# Nanobody against a HEAT repeat-containing protein from *Parasphingorhabdus halotolerans*

## The starting design and its site

The target was a HEAT repeat-containing protein, possibly a single domain of it; HEAT repeats are pairs of helices that stack side by side. The binder was a nanobody. Every structure and every effect on binding described here was computed, not measured, and may be mistaken. Residues are numbered sequentially along each chain, not by an antibody scheme.

Target sequence: MLDLMMSDSFENRLSGGHPNSLGDTLNVVDDILADQEKLTELIECYDSSDEVVRLRTSNALKRVQLARPSWLLRWTDHLLENIAQIDQASTQWTLAQIFRKMKPDLTDSQYDRAVTILLSNLKHSNDWIVLTQTMETLSSWATRDDGLQKQLKPLLHKHGKDERRSVRNKAEKMLVKLI

Starting design: QVQLQESGGGLVAAGGSLRLSCAASGNISSIYIMGWYRQAPGKERELVASIDSRRSTYYADSVKGRFTISRDNAKNTVYLAMASLKPEDTAVYYCAALDPDSPNFLFDDEEFMQYWGQGTQVTVSS

The starting design sat across several target helices and the loops beside them, and nearly all its contacts came from CDR3. At one end of the site, binder Leu98, Asp101 and Gln114 packed on the target's Trp128, and Asp101 also reached Arg164 and Ser166. In the middle, binder Phe112 packed on Trp93 and Ile129. At the other end, Leu106, Phe107 and Asp108 lay over the target's loop from His18 to Leu22, with Leu106 also reaching Leu55 and Asn59. Binder Asp109 and Glu111 paired with the target's Arg63 and Lys62. CDR1 added one hydrogen bond, from the backbone of Asn27 to Arg165.

## The CDR3 loop over Trp128 and Asn20

The first variant combined aspartate 101 to tyrosine, phenylalanine 105 to proline and aspartate 109 to asparagine. Predicted affinity decreased sharply, and the starting design remained the working design. Asp101 had packed on Trp128 and Arg164 and hydrogen-bonded to Ser166, Phe105 had met Asn20, and Asp109 had paired with Arg63. The model gave no reliable placement for the replacements. One plausible reason is that two negative charges were removed beside target arginines.

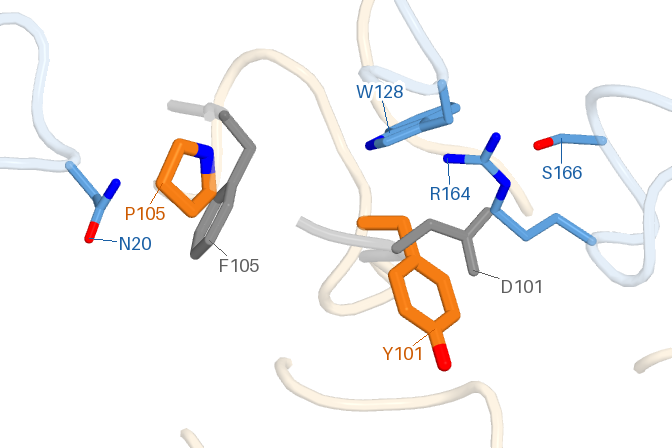
Aspartate 101 to tyrosine and phenylalanine 105 to proline, with the old side chains in gray, the new ones in orange and target residues Asn20, Trp128, Arg164 and Ser166 in blue. Each close-up shows one of several predicted models, with close polar atoms joined by dashes; a bond that most other predictions lack is treated as absent in the text.

Next came serine 102 to tryptophan with phenylalanine 105 to leucine. This too brought a large decrease in predicted affinity, so the variant was dropped. Ser102 had hydrogen-bonded to the target's Asp127, while Phe105 had packed on Asn20 and bonded to it through its backbone. No dependable pose emerged for the pair. The bulk of tryptophan in place of a small serine may have been hard to accommodate.

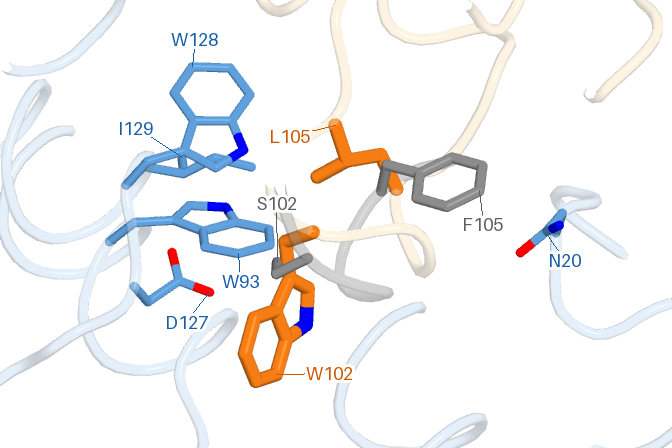
Serine 102 to tryptophan and phenylalanine 105 to leucine, near target residues Asn20, Trp93, Asp127, Trp128 and Ile129.

The third variant carried proline 100 to aspartate, proline 103 to lysine and aspartate 108 to glutamate. Predicted affinity increased, and it became the working design. Pro100 had made only slight contact with Trp128; Asp100 packed on Trp128 and Arg164, hydrogen-bonded to Ser166, and bonded to Trp128 through its backbone. It thus took over contacts that Asp101 gave up. Asp99 gained a salt bridge with Arg165. There were losses as well: Lys103 no longer held Asn20, and Glu108 kept its packing on Leu22 but not the hydrogen bond to that residue's backbone. The added negative charge near target arginines probably helped, though the three mutations were not separated.

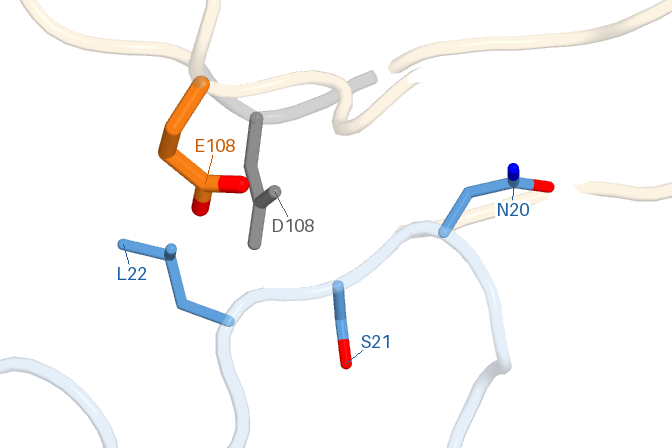
Aspartate 108 to glutamate, beside target residues Asn20, Ser21 and Leu22.

## The acidic stretch, Phe112 and Leu106

Aspartate 99 to glutamine, aspartate 100 to alanine and phenylalanine 112 to methionine were then tried together. Predicted affinity decreased, and the working design stood. Gln99 lost the salt bridge with Arg165, and Ala100 lost every contact Asp100 had made. Met112 still packed on Trp93 and Ile129 but no longer on Gln133. The loss of two negative charges near Arg164 and Arg165 is a likely contributor.

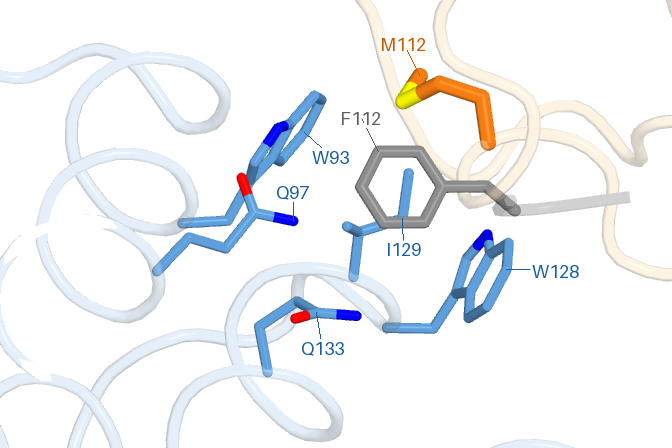
Phenylalanine 112 to methionine, among target residues Trp93, Gln97, Trp128, Ile129 and Gln133.

Another variant paired aspartate 100 to glycine with leucine 106 to isoleucine. It was also predicted to bind less well than the working design, which was kept. Gly100 had no side chain with which to reach Arg164 or Ser166, and the backbone bond to Trp128 went too. Ile106, by contrast, kept all of leucine's packing, on Asn20, Ser21, Leu55 and Asn59, and added Leu22 and Arg56. The listed losses therefore lay at position 100, which makes the glycine the likelier cause.

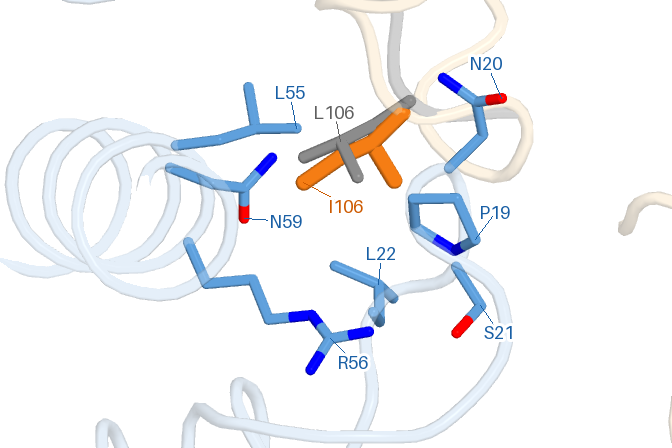
Leucine 106 to isoleucine, surrounded by target residues Pro19, Asn20, Ser21, Leu22, Leu55, Arg56 and Asn59.

With leucine 106 to phenylalanine and glutamate 108 to leucine, predicted affinity decreased greatly, and the variant was not carried forward. The binder shifted on the target. Phe106 packed only on Pro19, and Leu108 exchanged Leu22 for Asn20 and Ser21. New salt bridges formed from binder Glu44 to Arg63 and from Asp109 to Lys62, but the backbone bonds from Asp100 to Trp128 and from Phe105 to Asn20 were lost. The larger ring at 106 may not have fitted where leucine had packed.

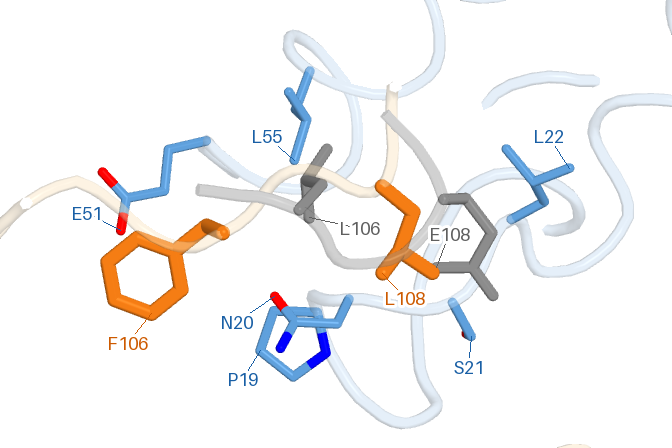
Leucine 106 to phenylalanine and glutamate 108 to leucine, with the old binder laid onto the new pose and target residues Pro19, Asn20, Ser21, Leu22, Glu51 and Leu55 drawn.

## Phe107 and the Trp93 face

Aspartate 101 to phenylalanine was combined with phenylalanine 107 to asparagine. A steep drop in predicted affinity followed, leaving the working design unchanged. By this stage Asp101 only grazed Trp128, whereas Phe107 packed on His18 and Asn20 and shared a backbone-to-backbone hydrogen bond with Asn20. Neither new residue could be placed with confidence. Asparagine is smaller and more polar than phenylalanine, so weaker packing at 107 is a reasonable suspicion.

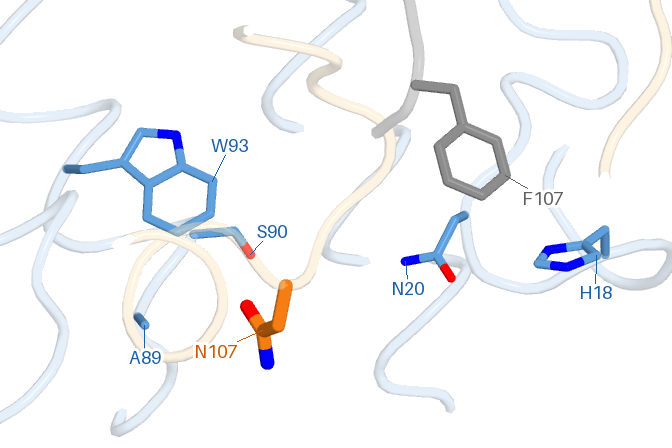
Phenylalanine 107 to asparagine, laid onto the earlier design's pose, with target residues His18, Asn20, Ala89, Ser90 and Trp93.

Two tyrosines came next: leucine 98 to tyrosine and phenylalanine 112 to tyrosine. Predicted affinity decreased, and neither was retained. Both still packed on their tryptophans, and both gained hydrogen bonds, Tyr98 to Trp128 and Tyr112 to Trp93 and Gln97. Meanwhile Asp99 lost its salt bridge with Arg165, and Asp100 lost its bonds to Trp128 and Ser166. The new polar contacts apparently did not make up for the lost acidic ones.

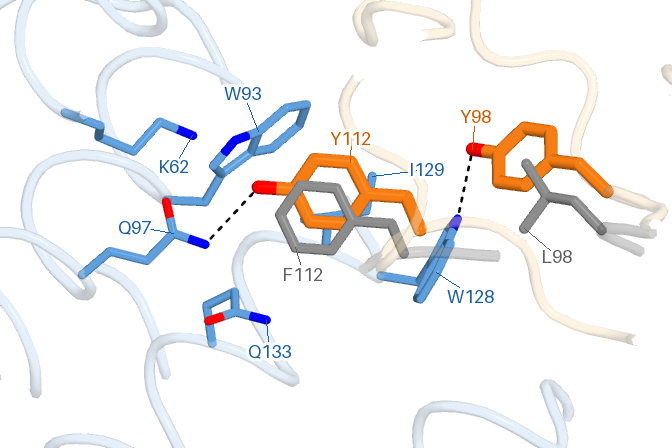
Leucine 98 to tyrosine and phenylalanine 112 to tyrosine, with target residues Lys62, Trp93, Gln97, Trp128, Ile129 and Gln133.

Phenylalanine 107 to tyrosine with glutamate 108 to arginine lowered predicted affinity by a wide margin, so the working design was kept. Tyr107 packed on Asn20 but lost His18 and the backbone bond. Arg108 left Leu22 and made only faint contact with Trp93. Backbone bonds from Asp100 and Phe105 disappeared as well. Reversing the charge at 108 may have contributed, but the contacts do not separate the two mutations.

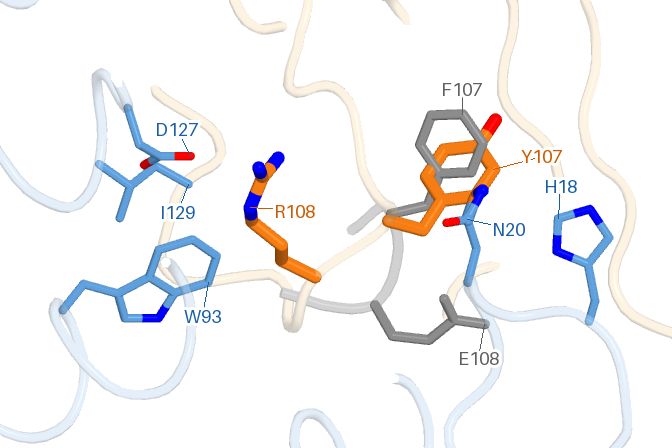
Phenylalanine 107 to tyrosine and glutamate 108 to arginine, with the old binder laid onto the new pose and target residues His18, Asn20, Trp93, Asp127 and Ile129.

Asparagine 104 to serine, leucine 106 to methionine and glutamate 111 to serine formed the next variant. Its predicted affinity was far below that of the working design, and it went no further. Ser104 packed on Trp93 in place of a hydrogen bond to Gln88. Met106 gained Leu22 but lost Ser21 and Asn59. Ser111 lost the hydrogen bond to Gln97, probably because its side chain is much shorter than glutamate's.

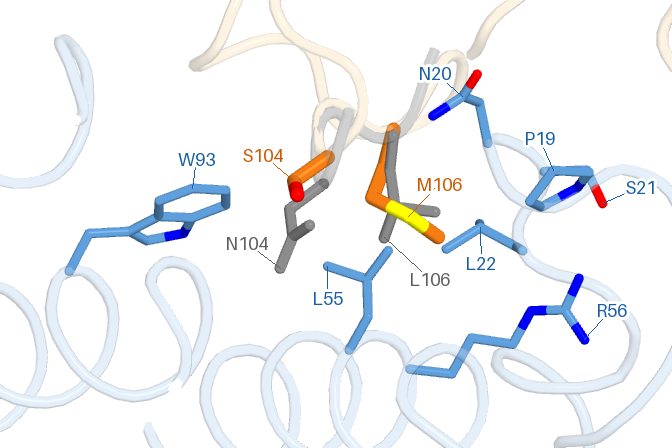
Asparagine 104 to serine and leucine 106 to methionine, near target residues Pro19, Asn20, Ser21, Leu22, Leu55, Arg56 and Trp93.

## The Trp128 end and the neighboring Asp127

Leucine 98 to methionine and aspartate 101 to glutamate were made together. Predicted affinity increased, and this variant became the working design. Met98 packed on Trp128 as leucine had, and Glu101 touched the same tryptophan as lightly as aspartate had. Both changes were conservative, and the contacts do not explain the gain.

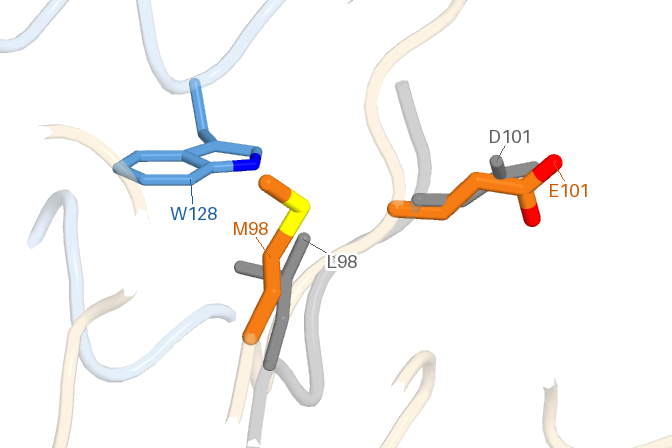
Leucine 98 to methionine and aspartate 101 to glutamate, beside target residue Trp128.

Serine 102 to arginine, lysine 103 to proline and asparagine 104 to glycine followed. Predicted affinity decreased, and the working design was retained. Arg102 formed a salt bridge with Asp127 and packed on Trp93, Trp128 and Ile129, while Pro103 recovered a backbone bond to Asn20. Against this, Gly104 lost a hydrogen bond to Glu51, and Asp100 no longer packed on Arg164. On contacts alone, the decrease is not clearly accounted for.

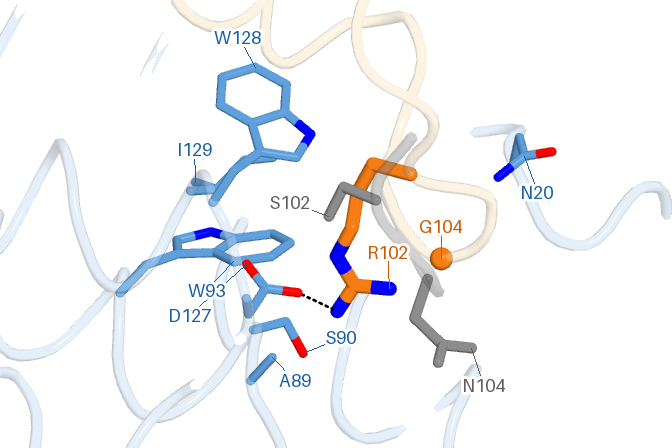
Serine 102 to arginine and asparagine 104 to glycine, with target residues Asn20, Ala89, Ser90, Trp93, Asp127, Trp128 and Ile129.

## CDR1 and the length of CDR3

One variant reached into CDR1, with asparagine 27 to arginine and serine 29 to tryptophan, plus phenylalanine 107 to glutamate in CDR3. Predicted affinity decreased severely, and all three were discarded. Asn27 had bonded to Arg165 through its backbone, Ser29 had lain close to the same arginine, and Phe107 had covered His18 and Asn20. The new side chains had no trustworthy placement. Placing a positive arginine near Arg165 could have caused repulsion.

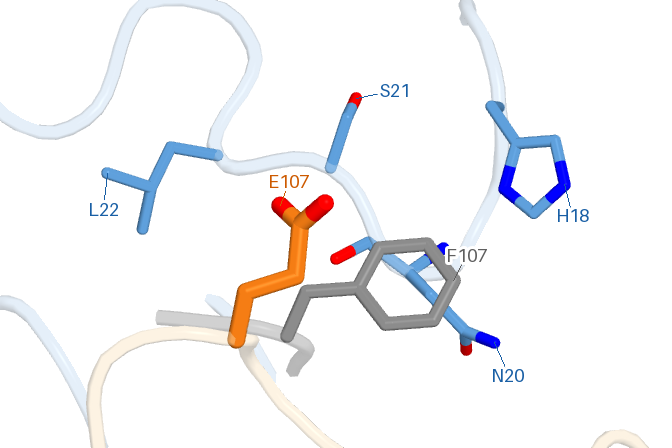
Phenylalanine 107 to glutamate, over target residues His18, Asn20, Ser21 and Leu22.

Serine 102 to tyrosine was tried with phenylalanine 105 to leucine. Predicted affinity decreased again, though less drastically, and the working design held its place. Leu105 kept its backbone bond to Asn20 and packed on Trp93 and Ile129. Tyr102 only skimmed Trp128, losing serine's packing on Ile129 and its bond to Asp127. A large ring at 102 may have fitted poorly.

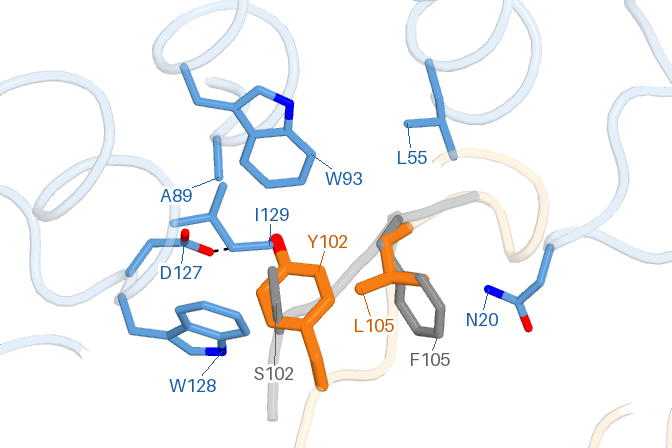
Serine 102 to tyrosine and phenylalanine 105 to leucine, near target residues Asn20, Leu55, Ala89, Trp93, Asp127, Trp128 and Ile129.

Serine 102 to proline, leucine 106 to isoleucine and glutamine 114 to histidine were then combined. Predicted affinity increased, and the variant became the working design. Pro102 kept the packing on Trp128 and Ile129 without the bond to Asp127. Ile106 packed on Leu22, Leu55, Arg56 and Asn59, and His114 stayed on Trp128. Ser30 and Asp100 gained hydrogen bonds to Arg165. Proline's rigidity may have steadied the loop, but no single mutation can be credited.

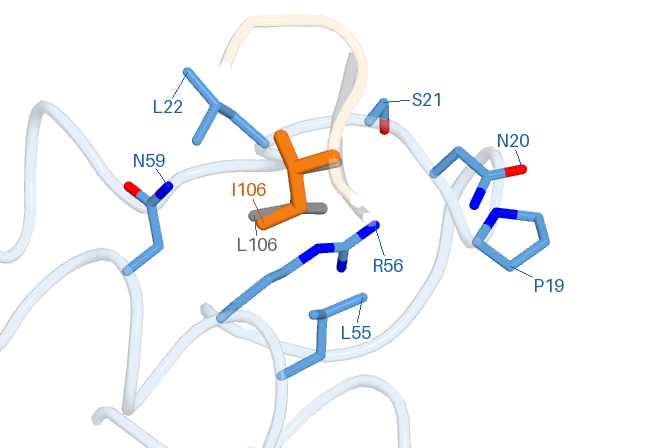
Leucine 106 to isoleucine, with target residues Pro19, Asn20, Ser21, Leu22, Leu55, Arg56 and Asn59.

The last variant joined aspartate 100 to valine with isoleucine 106 to aspartate. Predicted affinity fell heavily, and the working design was left as it was. Asp100 had held Trp128, Arg164, Arg165 and Ser166, and Ile106 had packed around Leu22 and Leu55. No convincing pose was found for either replacement. The likely problem was polarity: valine cannot pair with arginines, and a charged aspartate suits a largely nonpolar contact poorly.

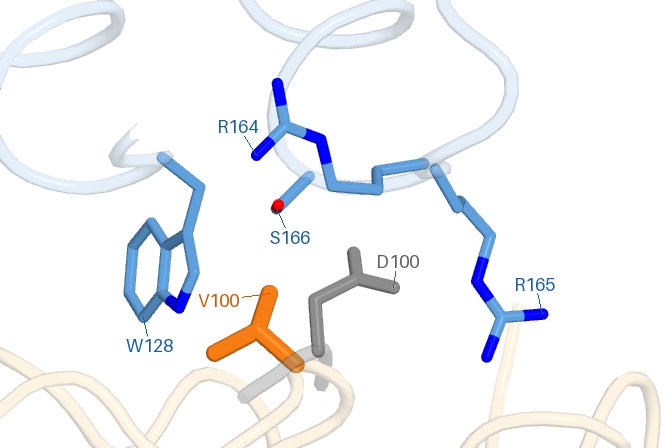
Aspartate 100 to valine, laid onto the earlier design's pose, with target residues Trp128, Arg164, Arg165 and Ser166.

The best design was therefore the one carrying Pro102, Ile106 and His114 on top of the earlier gains, with predicted affinity far above that of the starting design.

Final design: QVQLQESGGGLVAAGGSLRLSCAASGNISSIYIMGWYRQAPGKERELVASIDSRRSTYYADSVKGRFTISRDNAKNTVYLAMASLKPEDTAVYYCAAMDDEPKNFIFEDEEFMHYWGQGTQVTVSS

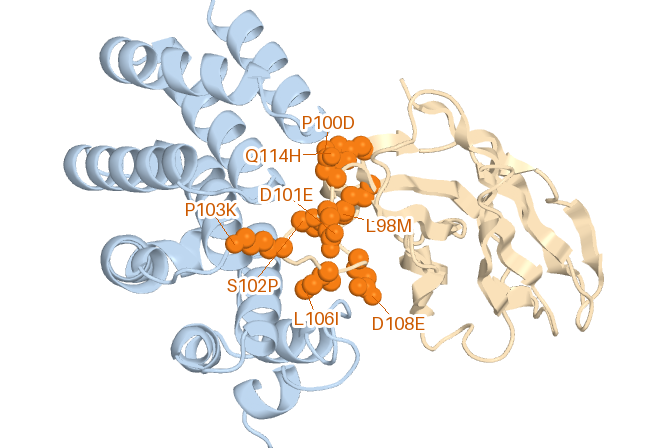
The whole final complex, with the target in pale blue, the binder in pale orange and the side chains that differ from the starting design as orange spheres.

## What this target wants from a binder

The predictions favor acidic side chains at 99 and 100, facing the target's Arg164, Arg165 and Ser166. Alanine, glycine and valine at 100 all came with losses, though always alongside other mutations. Position 101 accepted glutamate, while both aromatic replacements appeared in much weaker variants.

Over Leu22, Leu55 and Asn59, position 106 favors a compact aliphatic residue. Isoleucine was part of the best design; phenylalanine, methionine and aspartate all accompanied large decreases. Phenylalanine is the safest choice at 107, against His18 and Asn20, since asparagine, tyrosine and glutamate each coincided with a steep loss. Phenylalanine also looks preferable at 105 and 112, with less certainty because partner mutations were always present.

At 102, beside Trp128 and Ile129, compact proline or serine fared better than tryptophan, tyrosine or arginine. Glutamate is favored at 108, near Leu22, and at 111, where it meets Lys62 and Gln97. The main things to avoid are removing acids near the arginines, putting charge into the Leu22 and Leu55 contact, and judging a mutation by its new contacts alone: several variants gained hydrogen bonds or salt bridges and were still predicted to bind less well.